The target is antibiotic biosynthesis monooxygenase from Enterobacterales: MSGNIKLVIAKFIAQEGKGEELFDAIERCIAPSRAEEGCIHYDVYKNTQDENIFLIHEKWQGEQAIQYHFEQTHFKRLIADTDPLLAAVPDIKSIDL

The starting binder is an antibody Fv: VH: QVQLQESGPGLVKPSETLSLTCTVSGFSVRYGHWHWVRQAPGKGLEWLGVIGNDGSTYYNTPFTSRLTISVDTSKNQFSLKLSSVTAADTAVYYCARMGWFGFGHWGQGTLVTVSS VL: EIVLTQSPDFQSVTPKEKVTITCRASQSNGLGLHWYQQKPDQSPKLLIKHTFFLSSGIPSRFSGSGSGTDFTLTINSLEAEDAATYYCQQSESYPFTFGQGTKLEIK

Computed backbone of the complex, before any changes:
Amino acid sequence: MSGNIKLVIAKFIAQEGKGEELFDAIERCIAPSRAEEGCIHYDVYKNTQDENIFLIHEKWQGEQAIQYHFEQTHFKRLIADTDPLLAAVPDIKSIDL
Amino acid sequence: QVQLQESGPGLVKPSETLSLTCTVSGFSVRYGHWHWVRQAPGKGLEWLGVIGNDGSTYYNTPFTSRLTISVDTSKNQFSLKLSSVTAADTAVYYCARMGWFGFGHWGQGTLVTVSS
Amino acid sequence: EIVLTQSPDFQSVTPKEKVTITCRASQSNGLGLHWYQQKPDQSPKLLIKHTFFLSSGIPSRFSGSGSGTDFTLTINSLEAEDAATYYCQQSESYPFTFGQGTKLEIK
């Protein structure tokens, strides 16, 4: 139904001292995101040398799956919970596979 | 709660430098991305430029030779300087913070008139 | 540079009707397209984030859609307080750009 499979890579940088709080906010979004029908995977990684840097590596069944994800309560909560914790705007790349 | 407030002279003479400061409260200016946007009377919004948390800047093409955006972390402020102004630079100037998506926080705006 | 062109420039509308404002990008734009409402003598207010996402505190009669080059702001049942100028804005690439604005007035 949707077009090509989409790879999304999102980089988050916490304010100094906010890394664990940022991770906790991201962690709450993992299981609900993986439960979405259009989610192929949703994995979070922490930078080994900087406790404030995280990467979310995601694959979706297409653009419509990402649109559905953006409408979900768990995604809206992720935005609200992380915005005051971030040092910079998240760097989000979407790539057609 | 993040709040932004512009300050500076409301009247600037042609050929001089327009200088504005945005005071940030409720958030450290050392983080985030800080923008200036302006609006000439009766006209639309015009993006001027940004300074990021690493000190890097990007200025809109018409302003690259005249615009400087800077940060003062000790005062929790960021600033705009626009040199060699003309009447075309008369506008309401806004400072703004870019969140996850879009400009969620704006100053109240300050009118700067360029006139003799 | 991505140029955003809004349509219409101006519209006079009746309360309770559905209003649609479009924003067209000069080249394929990602989903980093946002909508703002501005009333006279006020700062712009963020309505729609990232094409679809309703900003906090914004009534559900507002919605956004689009992809590629064509984006839409919809007001499902217009209220008198929605009389304002509306702007789209892209944050996909520098320089960030705004559409020229759409002014809505109440008949």

The site combines a hydrophobic helical face (Phe70, Phe75, Leu78, Ile79), the strand residues Phe12 and Ile92, and a loop from Leu86 to Pro90. Gln15, Glu16 and Asp83 offer polar partners. Binder residues carry HC or LC for the heavy or light chain, and unprefixed residues belong to the target. Numbering is sequential along each chain. All structures and outcomes here are computed predictions, untested by experiment.

## Trial 1: HC Y31A and LC F52Y

With HC Y31A and LC F52Y, predicted association deteriorates sharply relative to the parent, the best design so far. HC Tyr31 in CDR-H1 lies against Gln15 and Ala87 and hydrogen-bonds to the Glu16 backbone, while LC Phe52 meets Gln67. Alanine cannot replace that ring or hydroxyl, but the variant has no reliable pose, and the two effects cannot be separated.

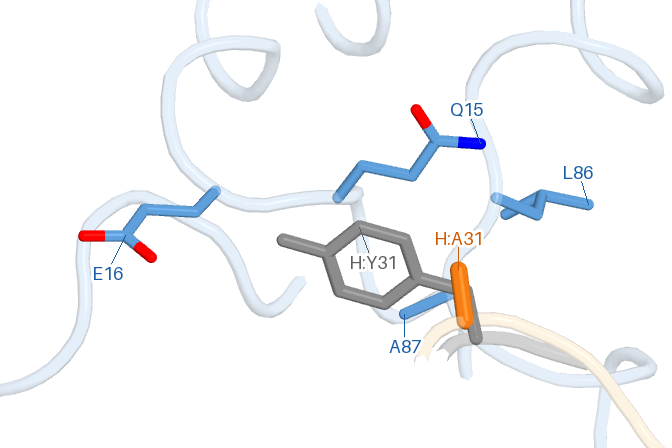
HC Y31A is laid onto the parent's pose, with the old side chain gray, the new one orange, and target Gln15, Glu16, Leu86 and Ala87 blue. Only one of the repeated predictions is pictured each time, with dashes for its possible hydrogen bonds; a bond that most other predictions lack is treated as absent in the text.

## Trial 2: HC H33I and LC K49Y

Upon HC H33I and LC K49Y, the complex is predicted to form less readily. HC His33 rests on Ala88 and Val89, whereas the framework residue LC Lys49 only grazes Ile79. The variant cannot be placed with confidence, and either mutation could be responsible.

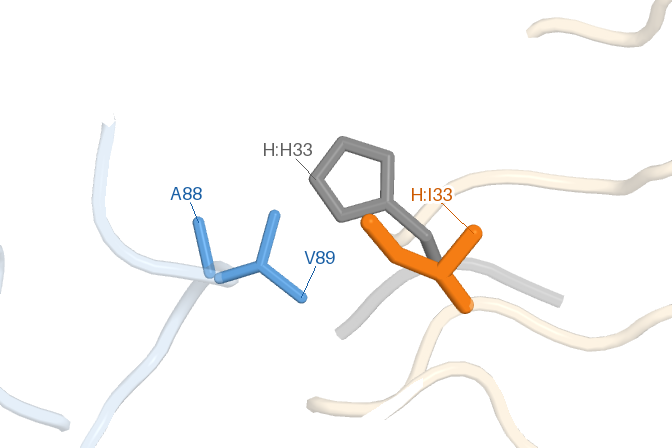
HC H33I is shown beside target Ala88 and Val89.

## Trial 3: HC Y31R

Applied alone to the parent, HC Y31R strongly disfavors predicted binding. Again no dependable pose emerges. Arginine is long and can donate hydrogen bonds, but a flexible, charged chain probably cannot reproduce the ring's fit against Gln15 and Ala87.

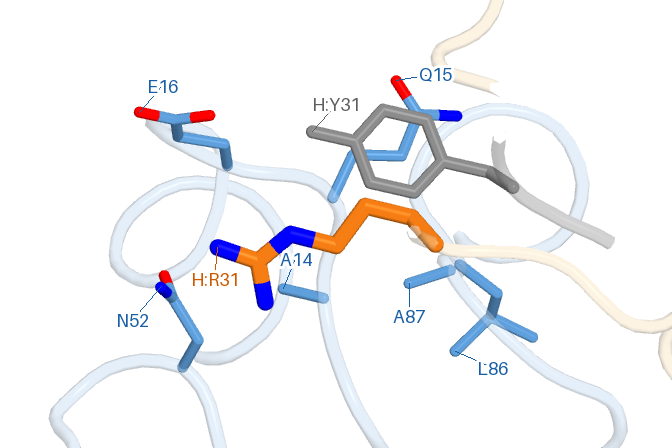
HC Y31R is shown with target residues including Gln15, Glu16 and Ala87.

## Trial 4: LC L31F

The LC L31F variant is predicted to bind much like the parent. In CDR-L1, leucine brushes Glu63 and Phe70, and phenylalanine settles against Glu63. A ring presumably gains little from an acidic neighbor, and the mutation is not kept.

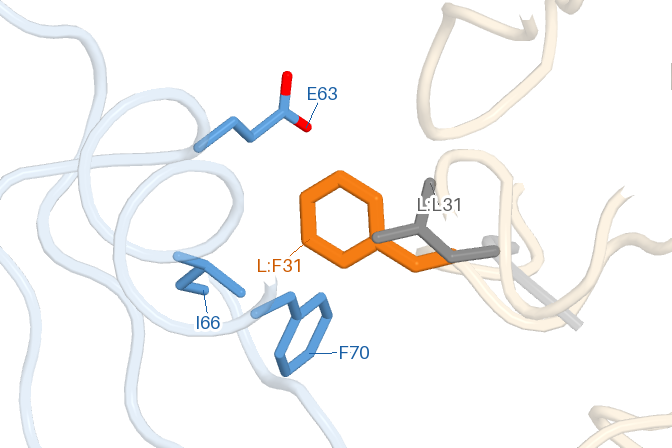
LC L31F is shown near target Glu63, Ile66 and Phe70.

## Trial 5: HC M98Q

If HC M98Q is made, the binder is expected to bind far better, and this variant becomes the parent. Both side chains contact Val89 from CDR-H3, and the only other change is that HC Trp100 stops packing against Asp83. These contacts do not explain the gain, though an amide might suit a partly solvated position.

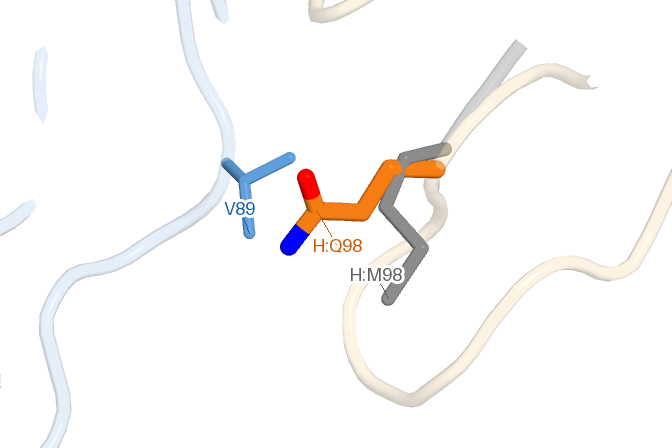
HC M98Q is shown against target Val89.

## Trial 6: HC G32I

Against the parent, HC G32I likely ties on predicted binding. The main-chain hydrogen bond to Ala87 survives, and isoleucine adds packing with Leu86, Ala88 and Val89, while HC His33 loses Ala88. The gains and the loss may offset each other, and glycine stays.

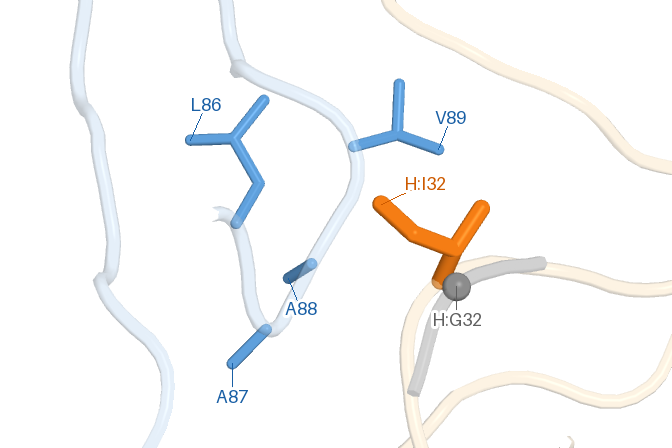
HC G32I is shown along target Leu86, Ala87, Ala88 and Val89.

## Trial 7: HC R97H

With HC R97H, the modelled association deteriorates. HC Arg97 in CDR-H3 forms a salt bridge with Asp83, whereas histidine finds no lasting partner, and HC His33 also slips off Ala88. Histidine is probably too short and too rarely charged to serve that carboxylate.

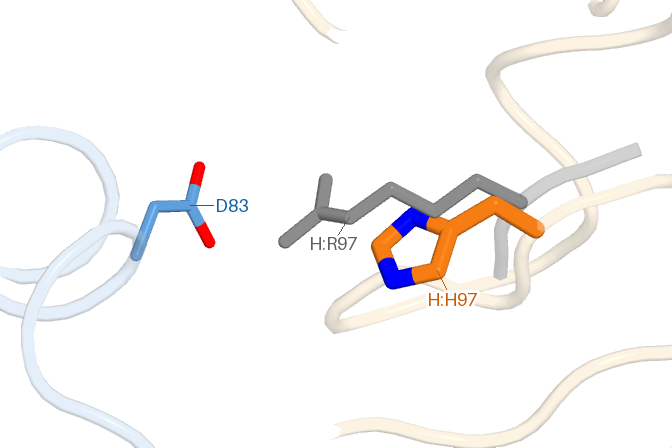
HC R97H is shown with target Asp83.

## Trial 8: HC F101S

Upon HC F101S, the complex is predicted to form far less readily. HC Phe101 covers Phe75, Ile79 and Ile92, and serine holds none of them. HC Trp100 also loses Leu78, although its backbone gains a hydrogen bond to Asp83. That bond apparently cannot repay the lost hydrophobic burial.

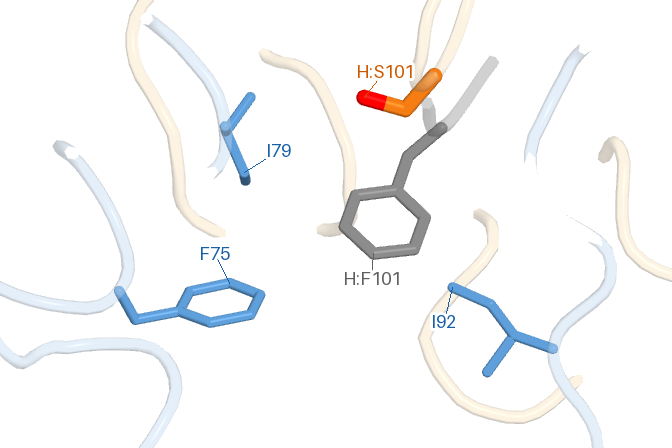
HC F101S is shown among target Phe75, Ile79 and Ile92.

## Trial 9: LC F53M

Applied to the parent, LC F53M favors predicted binding and is carried forward. In CDR-L2, phenylalanine lies against Phe75, Lys76 and Ile79, while methionine engages Phe70 and Phe75. Its flexible chain and polarizable sulfur may fit these aromatic faces better than a rigid ring does.

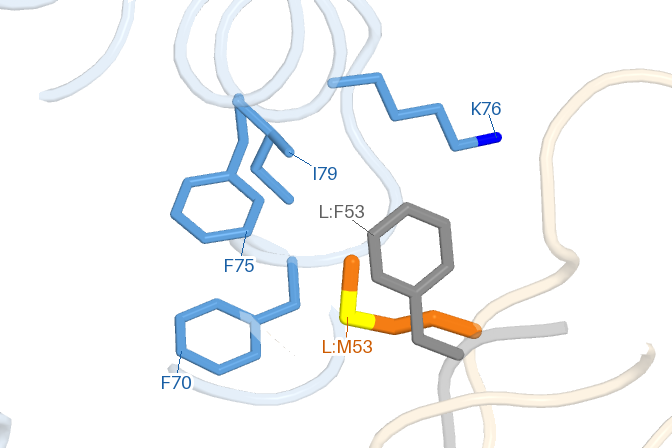
LC F53M is shown with target Phe70, Phe75, Lys76 and Ile79.

## Trial 10: HC F27N and LC M53L

The variant with HC F27N and LC M53L is predicted to bind worse. HC Phe27 rests on Pro84, whereas asparagine only skims Gln15. LC Leu53 keeps Phe70 but gives up Phe75, and LC Phe52 loses its own contact with Phe70. Both chains shed nonpolar packing, so neither mutation can be singled out.

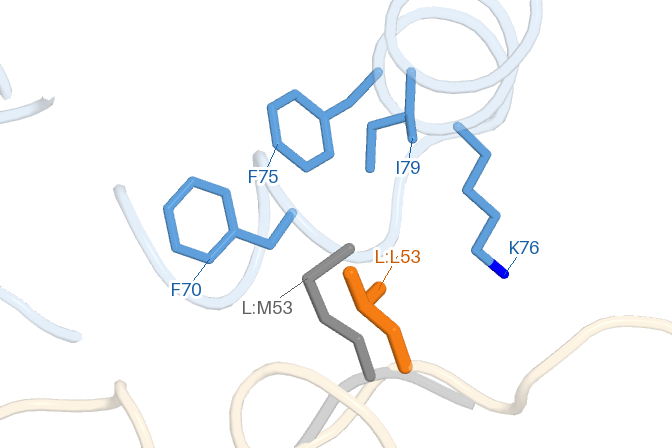
LC M53L is shown with target Phe70, Phe75, Lys76 and Ile79.

## Trial 11: HC G102S and HC G104D

If HC G102S and HC G104D are made, the binder is expected to bind about equally well, so the parent stands. Neither CDR-H3 glycine has a stable target contact, nor does the new serine. HC Asp104 comes near the like-charged Asp83, and HC Phe101 loses Phe75, with no evident net cost.

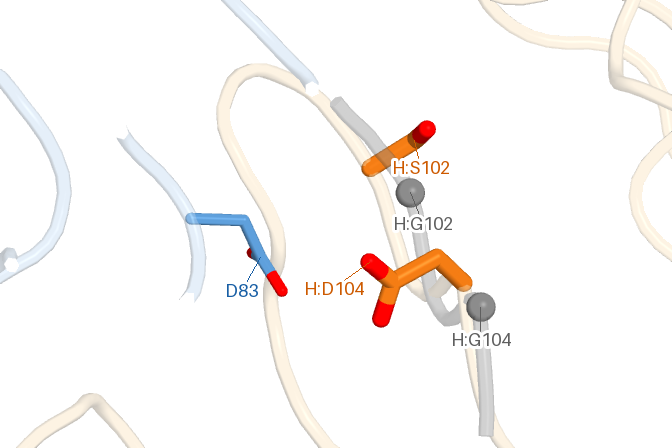
HC G104D and HC G102S are shown with target Asp83.

## Trial 12: HC G104D and LC G32K

Against the parent, HC G104D with LC G32K likely wins on predicted binding, and both are kept. Where glycine had no steady contact, LC Lys32 hydrogen-bonds to the Ile92 backbone, despite lying near Lys93. HC Asp104 again sits close to Asp83. The new bond is a plausible source of the gain, but neither mutation is tested alone.

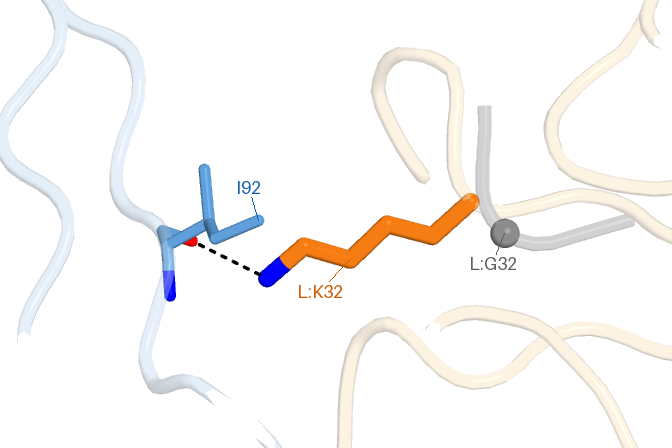
LC G32K is shown beside target Ile92.

## Trial 13: HC Y31M and HC Q98D

With HC Y31M and HC Q98D, predicted association deteriorates severely. Methionine lacks the hydroxyl that reaches the Glu16 backbone, and aspartate puts a charge where HC Gln98 meets the nonpolar Val89. Either could be costly, but there is no trustworthy pose to inspect.

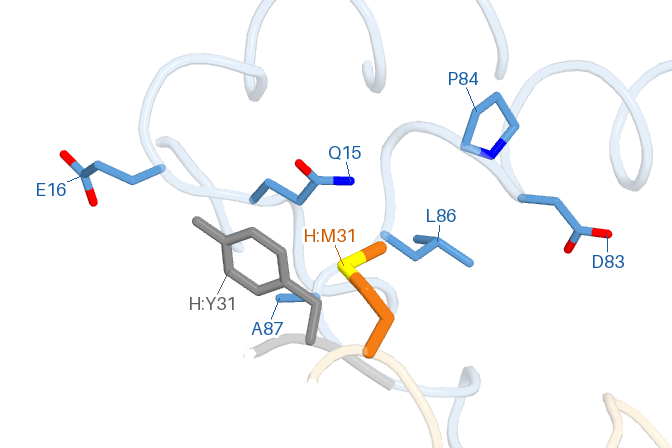
HC Y31M is shown with target residues including Gln15, Glu16 and Ala87.

## Trial 14: LC L31Y

Upon LC L31Y, the complex is predicted to form about as readily, and leucine stays. Tyrosine leans on Glu63, where leucine makes only glancing contact with Glu63 and Ile66. As with phenylalanine, a larger side chain here seems to add little.

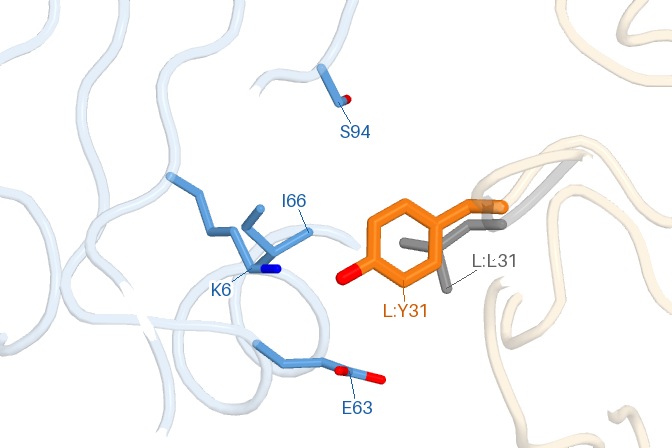
LC L31Y is shown near target Lys6, Glu63, Ile66 and Ser94.

## Trial 15: HC H33V

Applied to the parent, HC H33V disfavors predicted binding. Valine keeps Val89 but loses Ala88, and the effect spreads: HC Gly32 loses its hydrogen bond to Ala87, HC Gln98 leaves Val89, and HC Phe101 leaves Ile92. HC Asn53 does gain a hydrogen bond to the Ala87 backbone. Histidine may help seat the neighboring loops in a way that β-branched residues cannot, which would also fit trial 2.

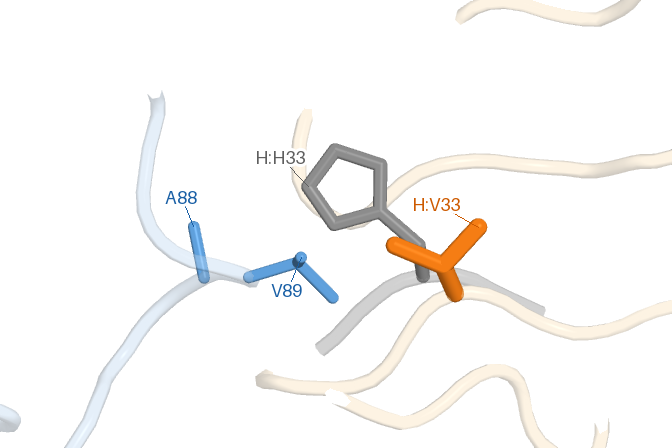
HC H33V is shown beside target Ala88 and Val89.

## Trial 16: HC Y31T and HC W100Q

The variant with HC Y31T and HC W100Q is predicted to bind far worse. Threonine retains only Gln15. HC Trp100 nestles among Phe12, Phe75, Leu78, Ile79, Leu86, Pro90 and Ile92 and hydrogen-bonds to Thr82. Glutamine keeps that bond and adds one to the Ile79 backbone, but loses Phe12, Phe75, Leu78 and Ile92. HC His33 also loses Ala88. Reduced aromatic packing is the likely cause, though its share at each position is unknown.

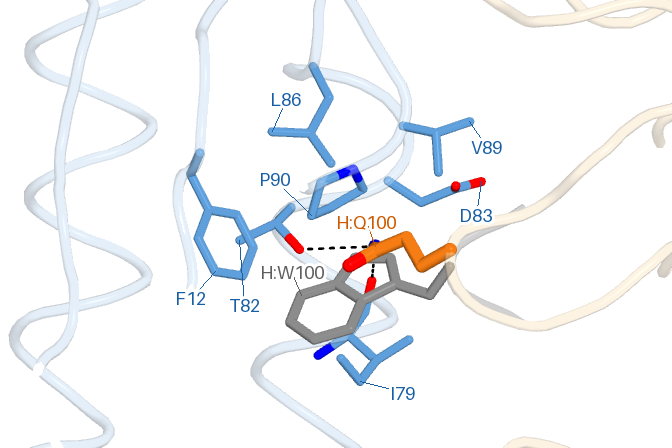
HC W100Q is shown with target residues including Phe12, Ile79, Thr82, Leu86 and Pro90.

## The final design

The best design overall is: VH: QVQLQESGPGLVKPSETLSLTCTVSGFSVRYGHWHWVRQAPGKGLEWLGVIGNDGSTYYNTPFTSRLTISVDTSKNQFSLKLSSVTAADTAVYYCARQGWFGFDHWGQGTLVTVSS VL: EIVLTQSPDFQSVTPKEKVTITCRASQSNGLKLHWYQQKPDQSPKLLIKHTFMLSSGIPSRFSGSGSGTDFTLTINSLEAEDAATYYCQQSESYPFTFGQGTKLEIK

It carries HC M98Q, HC G104D, LC G32K and LC F53M. It is predicted to bind far better than the start, and its interface is modelled with confidence.

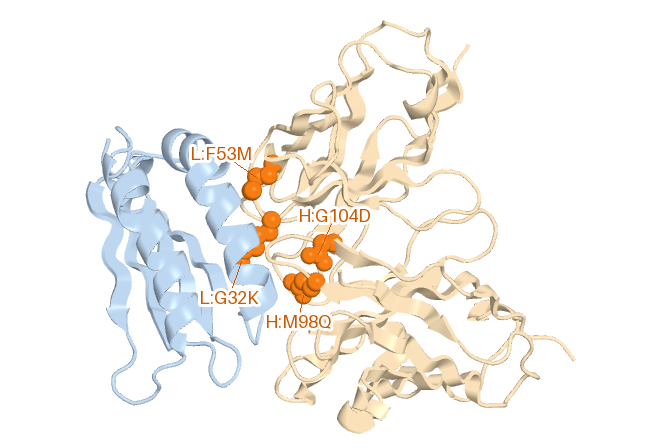
The whole final complex shows the target in pale blue, the binder in pale orange, and the side chains that differ from the start as orange spheres.

The predictions favor large aromatics at HC 100 and HC 101 to cover the hydrophobic surface around Phe75, Ile79 and Ile92, although only HC Phe101 is tested alone. Around that core, they favor HC Tyr31 against Gln15, Glu16 and Ala87, HC His33 on Ala88 and Val89, and HC Arg97 paired with Asp83. A neutral amide is preferred at HC 98, and a flexible methionine at LC 53 beside Phe70 and Phe75. LC Lys32 and HC Asp104 are favored as a pair.

Extra bulk at LC 31 or HC 32 brings no predicted benefit. The predictions argue against replacing the HC 31 tyrosine, putting β-branched residues at HC 33, breaking the Asp83 salt bridge, or trading the CDR-H3 aromatics for smaller polar side chains, even when new hydrogen bonds appear.